# Designing a minibinder against an SDR family oxidoreductase

Exposed hydrophobic side chains and an open strand edge pose a mixed chemical problem: a binder has to cover the former, hydrogen-bond to the latter and accommodate the charges around both. Here that surface belongs to an SDR family NAD(P)-dependent oxidoreductase from Alphaproteobacteria.

Target sequence: MADRLKGKTALIVGAGQTPGETIGNGRAMSILFAREGAQVLCVDRVAERAEETAAMIVAEGGQATAFTANVTKADDVAVMIEEAKARLGRIDILVNNVGVGGGDGPAHRVEEAAFDRILSVNLKGMWLTIKAAIPTMREQGGGAIVNISSLAGIAGETRWPTRSPRRP

Starting binder: MLTLEEFEEKLLEKFEEALEDNDEEKVKEIIELIAEYAEEMIKEDDDDKDIPVIDMNDDDDDDSMEKMMKKVEKVMKKYEKKKNS

In silico complex, binder last:
């Protein structure tokens, strides 16, 4: 029972995952931080996925709520930061979970819009959340940003998108 | 310091390379570029470096998660001491 993060708060971007998949790093981190005593805000662009992670934490006696945001949209990021401040009181830890090539969409879509969508959804979103959170962390006198690169969590079960023929 | 557009162009180039090679290490390079750019933004205020950027690489090893947790804990303890001064 190590409460290494007792009294701390964490904003977890990419906290959800597809139901029934092997636990991914975003969900695992959310659960770990809550087990260590943090209050967690689970964020995903698919509401049900963030809600499932929050529910798993609450079922273990942890503190978590869920929020839906598309972090490739600056307005969503601004709302997310204000919501985190309102629910958590402060943002001690920001976690960005980057998944490349994965998602809810059709398995073949990466090729036609790969660079813009992946840059916009995964990497630009990570940057926008960092840029938006830094002022709050500075006002608080500190904080930590954790970037999770999880190709193995997505690519370990499937291959990277390729220019292969699409499925019928 | 790169502009946002220059930074995005650099990221796109690196990501294109990662897709062609199916190369997890190149995605890690992209994450490092984001961390470096964030650190440059932090340094612009010349305050101090109380907002570290911690990169967690998923090596399919439970040690990676625990190593990250120890780093986060250390930062949080340092932050608590500064708050009390």
């Amino acid at each position: 029972m190590a409460d290494r993060l007792k009294g701390k708060t964490a904003l977890i971007v990419g906290a959800g995952q597809t139901p029934g998949e092997t636990i991914g790093n975003g969900r695992a981190m959310s659960i770990l931080f809550a087990r260590e005593g943090a209050q967690v805000l689970c964020v995903d662009r698919v509401a049900e996925r963030a809600e499932e992670t929050a529910a798993m934490i609450v079922a273990e006696g942890g503190q978590a709520t869920a929020f839906t945001a598309n972090v490739t949209k600056a307005d969503d990021v601004a709302v997310m930061i204000e919501e985190a401040k309102a629910r958590l009181g402060r943002i001690d830890i920001l976690v960005n979970n980057v998944g490349v090539g994965g998602g809810d969409g059709p398995a073949h879509r990466v090729e036609e819009a790969a660079f813009d969508r992946i840059l916009s959804v995964n990497l630009k979103g990570m940057w926008l959340t960092i840029k938006a959170a830094i002022p709050t962390m500075r006002e608080q006198g500190g904080g930590a940003i954790v970037n999770i690169s999880s190709l193995a969590g997505i690519a370990g079960e499937t291959r990277w998108p390729t220019r292969s023929p699409r499925r019928p | 310091m790169l502009t946002l557009e220059e930074f995005e162009e650099k990221l796109l180039e690196k990501f294109e390379e990662a897709l062609e090679d199916n190369d997890e290490e190149k995605v890690k390079e992209i994450i490092e570029l984001i961390a470096e750019y964030a650190e440059e933004m932090i340094k612009e205020d010349d305050d101090d470096k109380d907002i570290p950027v911690i990169d967690m690489n998923d090596d399919d090893d439970d040690d990676s998660m625990e190593k990250m947790m120890k780093k986060v804990e250390k930062v949080m303890k340092k932050y608590e001491k500064k708050k009390n001064s």

The 85-residue binder lays helices 1 and 2 near target L123 and W127, pairs a strand with target I145 to N147, and sets helix 3 against target M29 and F33. All structures and binding outcomes here come from computation, not experiment. Each candidate mutates the incumbent, the best binder so far, and its mutations carry forward only if it ranks better.

1. E24R/E66L/M68F changes E24, which has no stable contact, E66, which salt-bridges target R4, and M68, which rests on target M29, F33 and V146. The candidate ranks worse. It has no reliable pose, so a lost salt bridge or a crowded ring is only a guess.

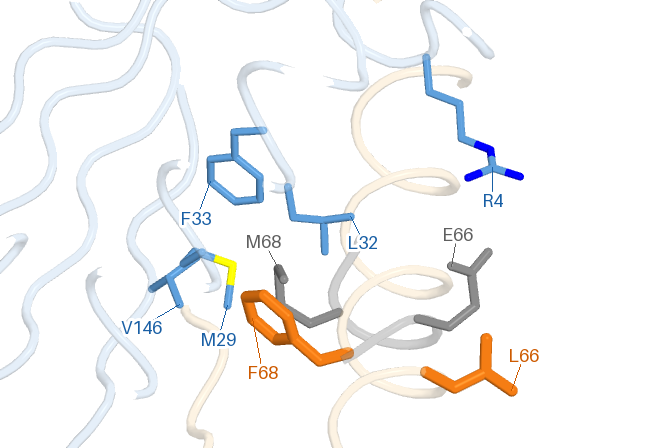
M68F and E66L near target R4, M29 and F33, with old side chains gray, new ones orange and target residues blue. Each close-up shows one of several predicted models, with close polar atoms joined by dashes; only those that persist from model to model count as bonds in the text.

2. E8F/E80W puts aromatics in place of glutamates that pair with target K124 and K8, respectively. The predicted effect is negative. The binder cannot be placed confidently, and giving up charge complementarity is a plausible cause.

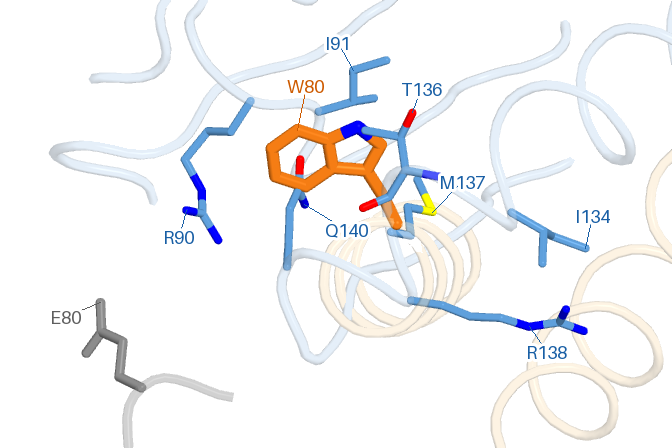
E80W, laid onto the earlier pose, with target R90, I134 and R138.

3. In F15Y/E16K/E24D, only F15 starts near the target, grazing its F115. The ranking is about the same. In a shifted pose, Y15 meets target V110 and F115 while binder F7 leaves target W127, perhaps an even trade.

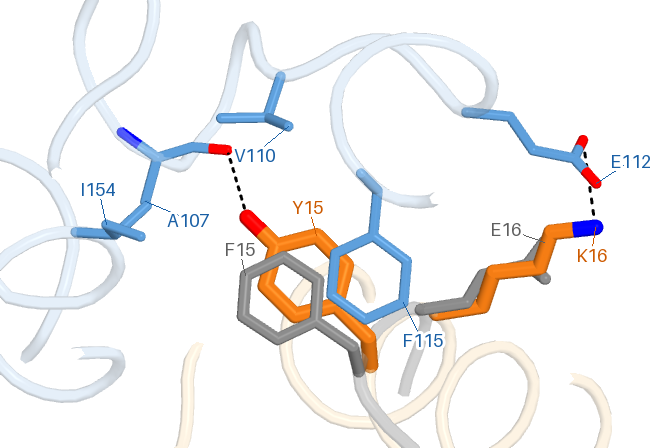
F15Y and E16K near target V110, E112 and F115, with the old binder laid onto the new pose.

4. I54V/E66D shortens I54, which pairs with the target strand and covers its V146, and E66, the partner of target R4. This ranks worse, with no trustworthy pose. Either side chain may need its full reach.

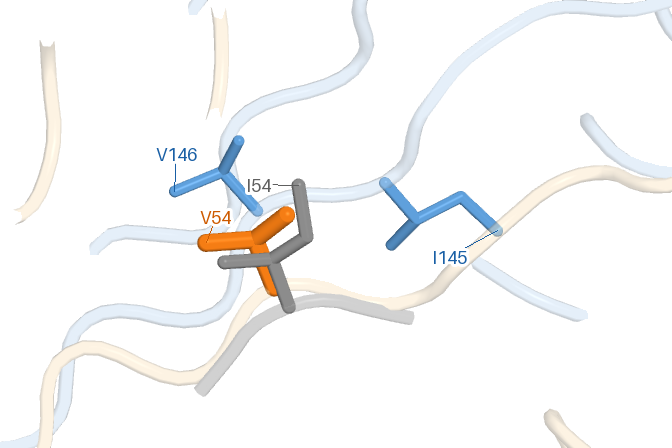
I54V beside target I145 and V146.

5. L19V/N22E alters L19, which leans on target W160, and N22, which just brushes it. The predicted effect is neutral. The pose moves and neither new residue holds a contact, suggesting that these contacts with W160 contribute little.

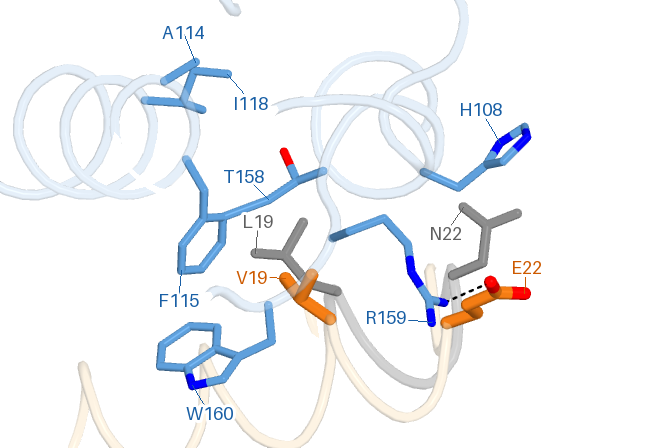
L19V and N22E with target F115, R159 and W160.

6. V27L/M68A enlarges V27, which touches target W160, and trims M68 over target M29, F33 and V146. The ranking hardly moves. The binder shifts, L27 reaches target I154, and A68 only skims target M29. New packing, including binder E24 against target A155, may offset the loss.

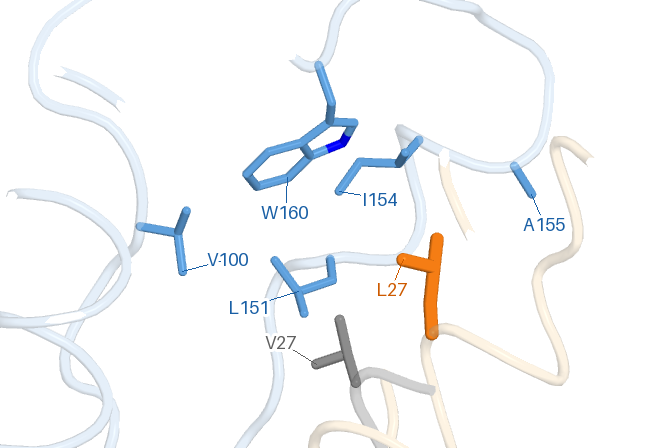
V27L among target I154, A155 and W160.

7. L4R/F15V/D23N replaces L4, lying on target W127, F15, marginally touching target F115, and D23, which has no partner. The predicted effect is negative. No dependable pose emerges, though a charge may be a poor substitute for leucine against the indole.

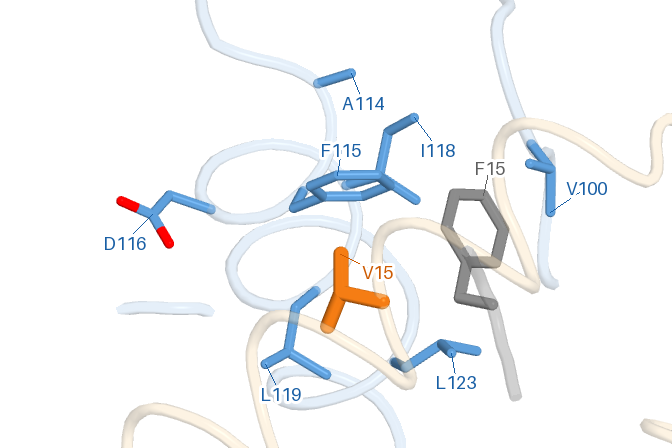
F15V, laid onto the earlier pose, with target F115, L119 and L123.

8. D50S/D58N/M65V changes D50, grazing target G142 and G143, D58, hydrogen-bonded to target N25, and M65, against target M29 and L32. It ranks worse and its placement is uncertain. Valine may be too short at 65, but the mutations cannot be separated.

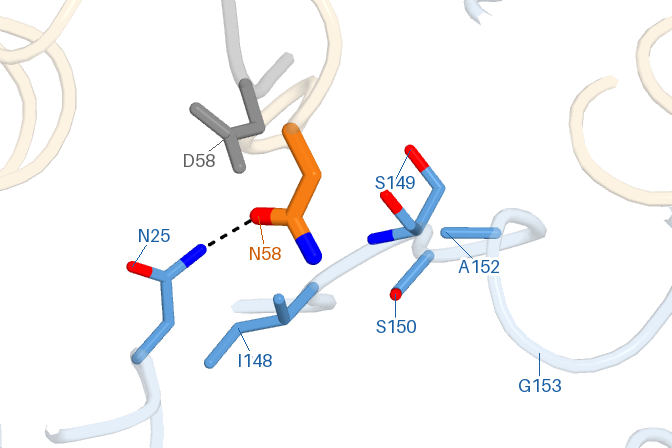
D58N near target N25, S149 and S150.

9. D58E/Y79L lengthens the partner of target N25 and removes a ring lying over target G142 and G143. The candidate ranks better and becomes the incumbent. In an adjusted pose, L79 still covers the glycines, while E58 keeps N25 and adds hydrogen bonds to target S150 and, backbone to backbone, S149. That extended network may explain the gain.

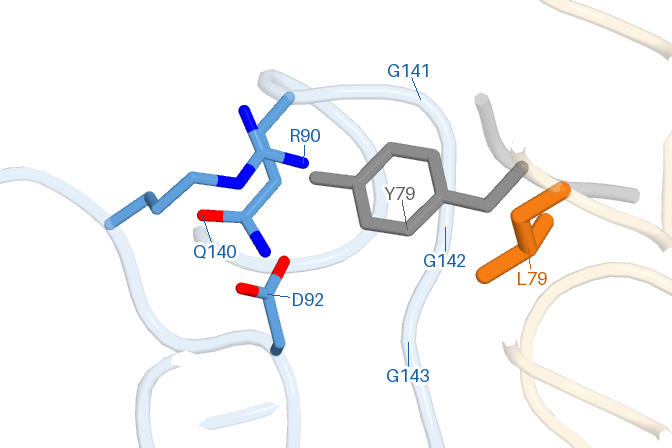
Y79L beside target G142 and G143.

10. F7L/I31E/M65F changes F7, now scarcely reaching target W127, I31, on target L123, and M65, on target M29 and L32. The predicted effect is strongly positive, and all three carry forward. F65 keeps methionine's partners and adds target F33 and W160, E31 retains L123, and L7 has no steady contact. The pose shifts, bringing binder L12 and F15 onto target W127. A ring filling out the hydrophobic patch is an attractive explanation, although M65F is never tested alone.

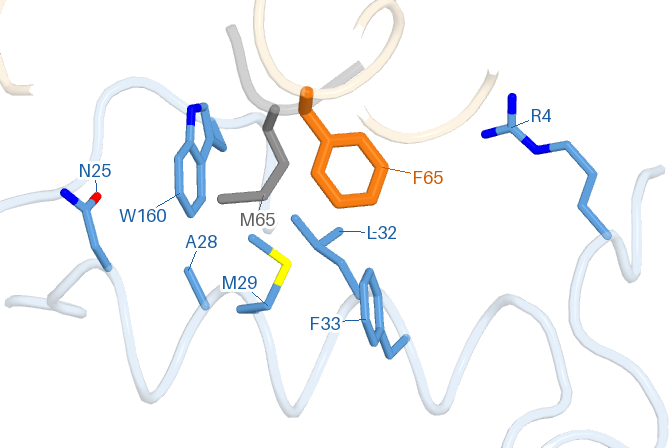
M65F among target M29, L32, F33 and W160.

11. I34W/I51S replaces I34, seated on target L123, M126 and W127, and I51, nestled among target residues including M137, R138 and I145. It ranks far worse. S51 loses its hold, W34 lies against target W127, I130 and K131, and binder Y37 comes off W127 and K131. Both an emptied hydrophobic site and crowding by the indole could contribute.

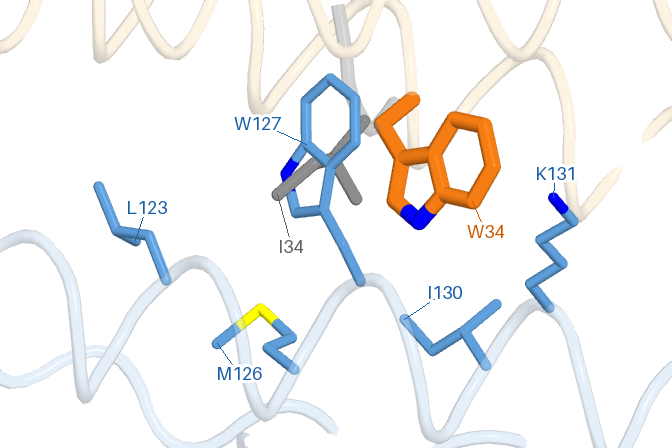
I34W with target L123, W127, I130 and K131.

12. A18Q/I54T/E58Y alters A18, brushing target R117 and S120, I54, covering target V146, and E58, by now only loosely near target S149. The predicted effect is strongly negative. T54 preserves the backbone pairing but loses V146, and binder N22 loses hydrogen bonds to target D116 and S120. Q18 finds no partner, and Y58's new packing around target N25 and S150 does not compensate. As with valine, position 54 may miss isoleucine's hydrophobic bulk.

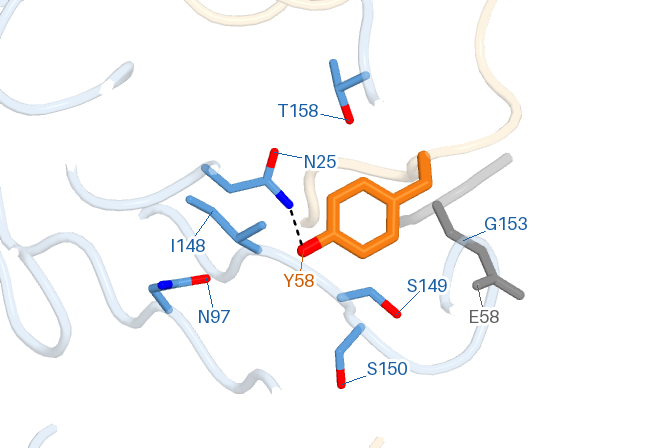
E58Y near target N25, S150, G153 and T158.

13. D45L/P52Y/D59F replaces two aspartates currently without stable contacts, along with P52, which touches target A144 and pairs with target I145. This ranks better and takes over as incumbent. Y52 adds a backbone hydrogen bond to target G143, the L45 backbone bonds to target R138, and F59 stays free. Proline lacks an amide hydrogen, so replacing it plausibly extends the strand pairing, though the other mutations may share the credit.

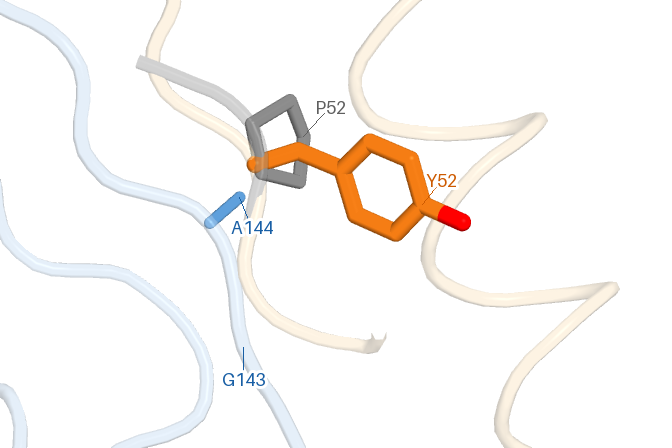
P52Y beside target G143 and A144.

14. N22E/M56V changes N22, hydrogen-bonded to target D116 and S120, and M56, which spans target V146 to I148 and W160. The predicted effect is negative. E22 stays on D116 but loses S120, while V56 makes backbone bonds to target N147 and S149 without methionine's packing. The shorter side chain probably leaves that surface uncovered.

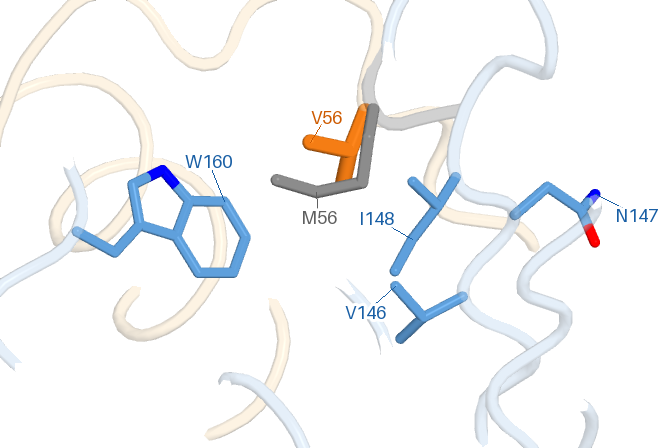
M56V with target V146, N147, I148 and W160.

15. N22E/D23S/D50N changes N22 again, with D23, grazing target D116, and D50, backbone-paired with target G143. The result is about level, so the incumbent stays. E22 bonds to the backbone of target L119 and S120, and N50 keeps G143 and adds target G141. Glutamate's apparent tolerance at 22 points toward M56V as the previous candidate's liability.

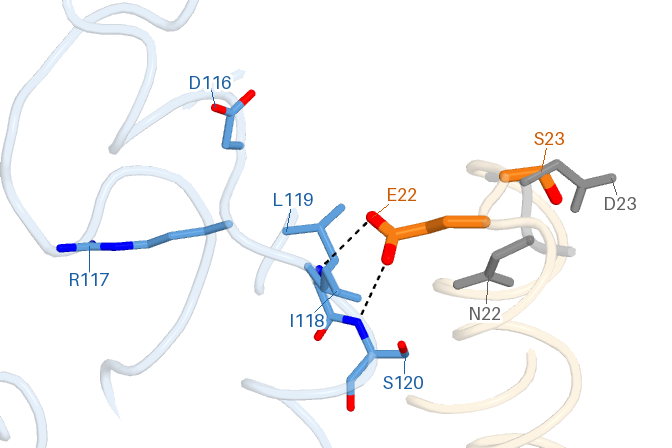
N22E and D23S near target D116, L119 and S120.

16. F15Y/M56V/V72L alters F15, now settled against target L123, K124 and W127, M56, on the target strand and W160, and V72, on target I93. The candidate ranks far worse. The pose shifts, Y15 merely grazes target V121, and V56 packs only against target I148, although L72 adds target L5 and F33. Tyrosine is tolerated in candidate 3, where position 15 starts out peripheral, but its hydroxyl may not suit this closer fit, compounding the loss at 56.

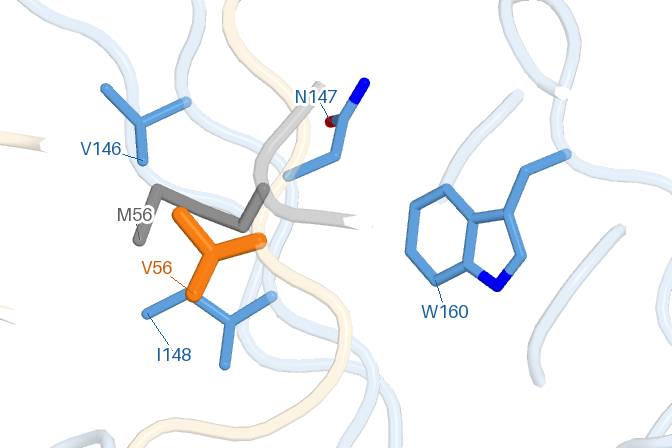
M56V shown against target V146, I148 and W160.

The best design is candidate 13, which carries F7L/I31E/D45L/P52Y/D58E/D59F/M65F/Y79L. It ranks far better than the start and has a confidently predicted interface.

Final binder: MLTLEELEEKLLEKFEEALEDNDEEKVKEIEELIAEYAEEMIKELDDDKDIYVIDMNEFDDDDSFEKMMKKVEKVMKKLEKKKNS

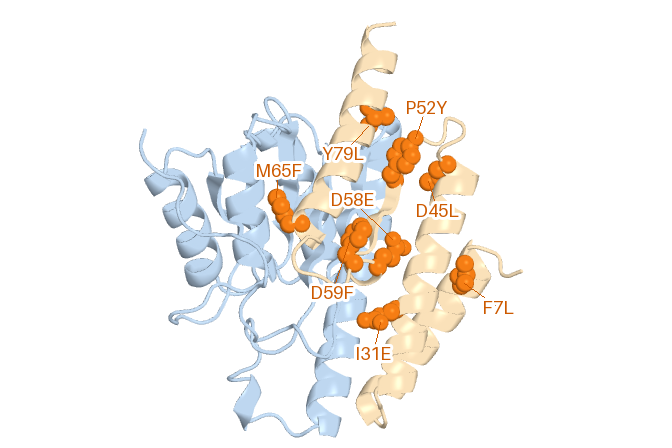
The final complex, with the target pale blue, the binder pale orange and side chains that differ from the start as orange spheres.

The predictions favor a binder strand paired along target G143 to N147, with a free backbone amide at 52 and substantial hydrophobic side chains at I51, I54 and M56. On one flank, binder L11, L12, F15, I34 and Y37 cover the target helix around W127. On the other, an aromatic at binder 65 joins M68 and M69 around target F33. At the rim, binder glutamates 8, 66 and 80 complement target K131, R4 and K8.

Because the mutations come in groups, lessons about single positions remain inferences. Still, the predictions argue against small or polar residues at binder 51, 54 and 56, tryptophan at 34, a hydroxyl on a well-packed F15, and hydrophobic replacements for the rim glutamates.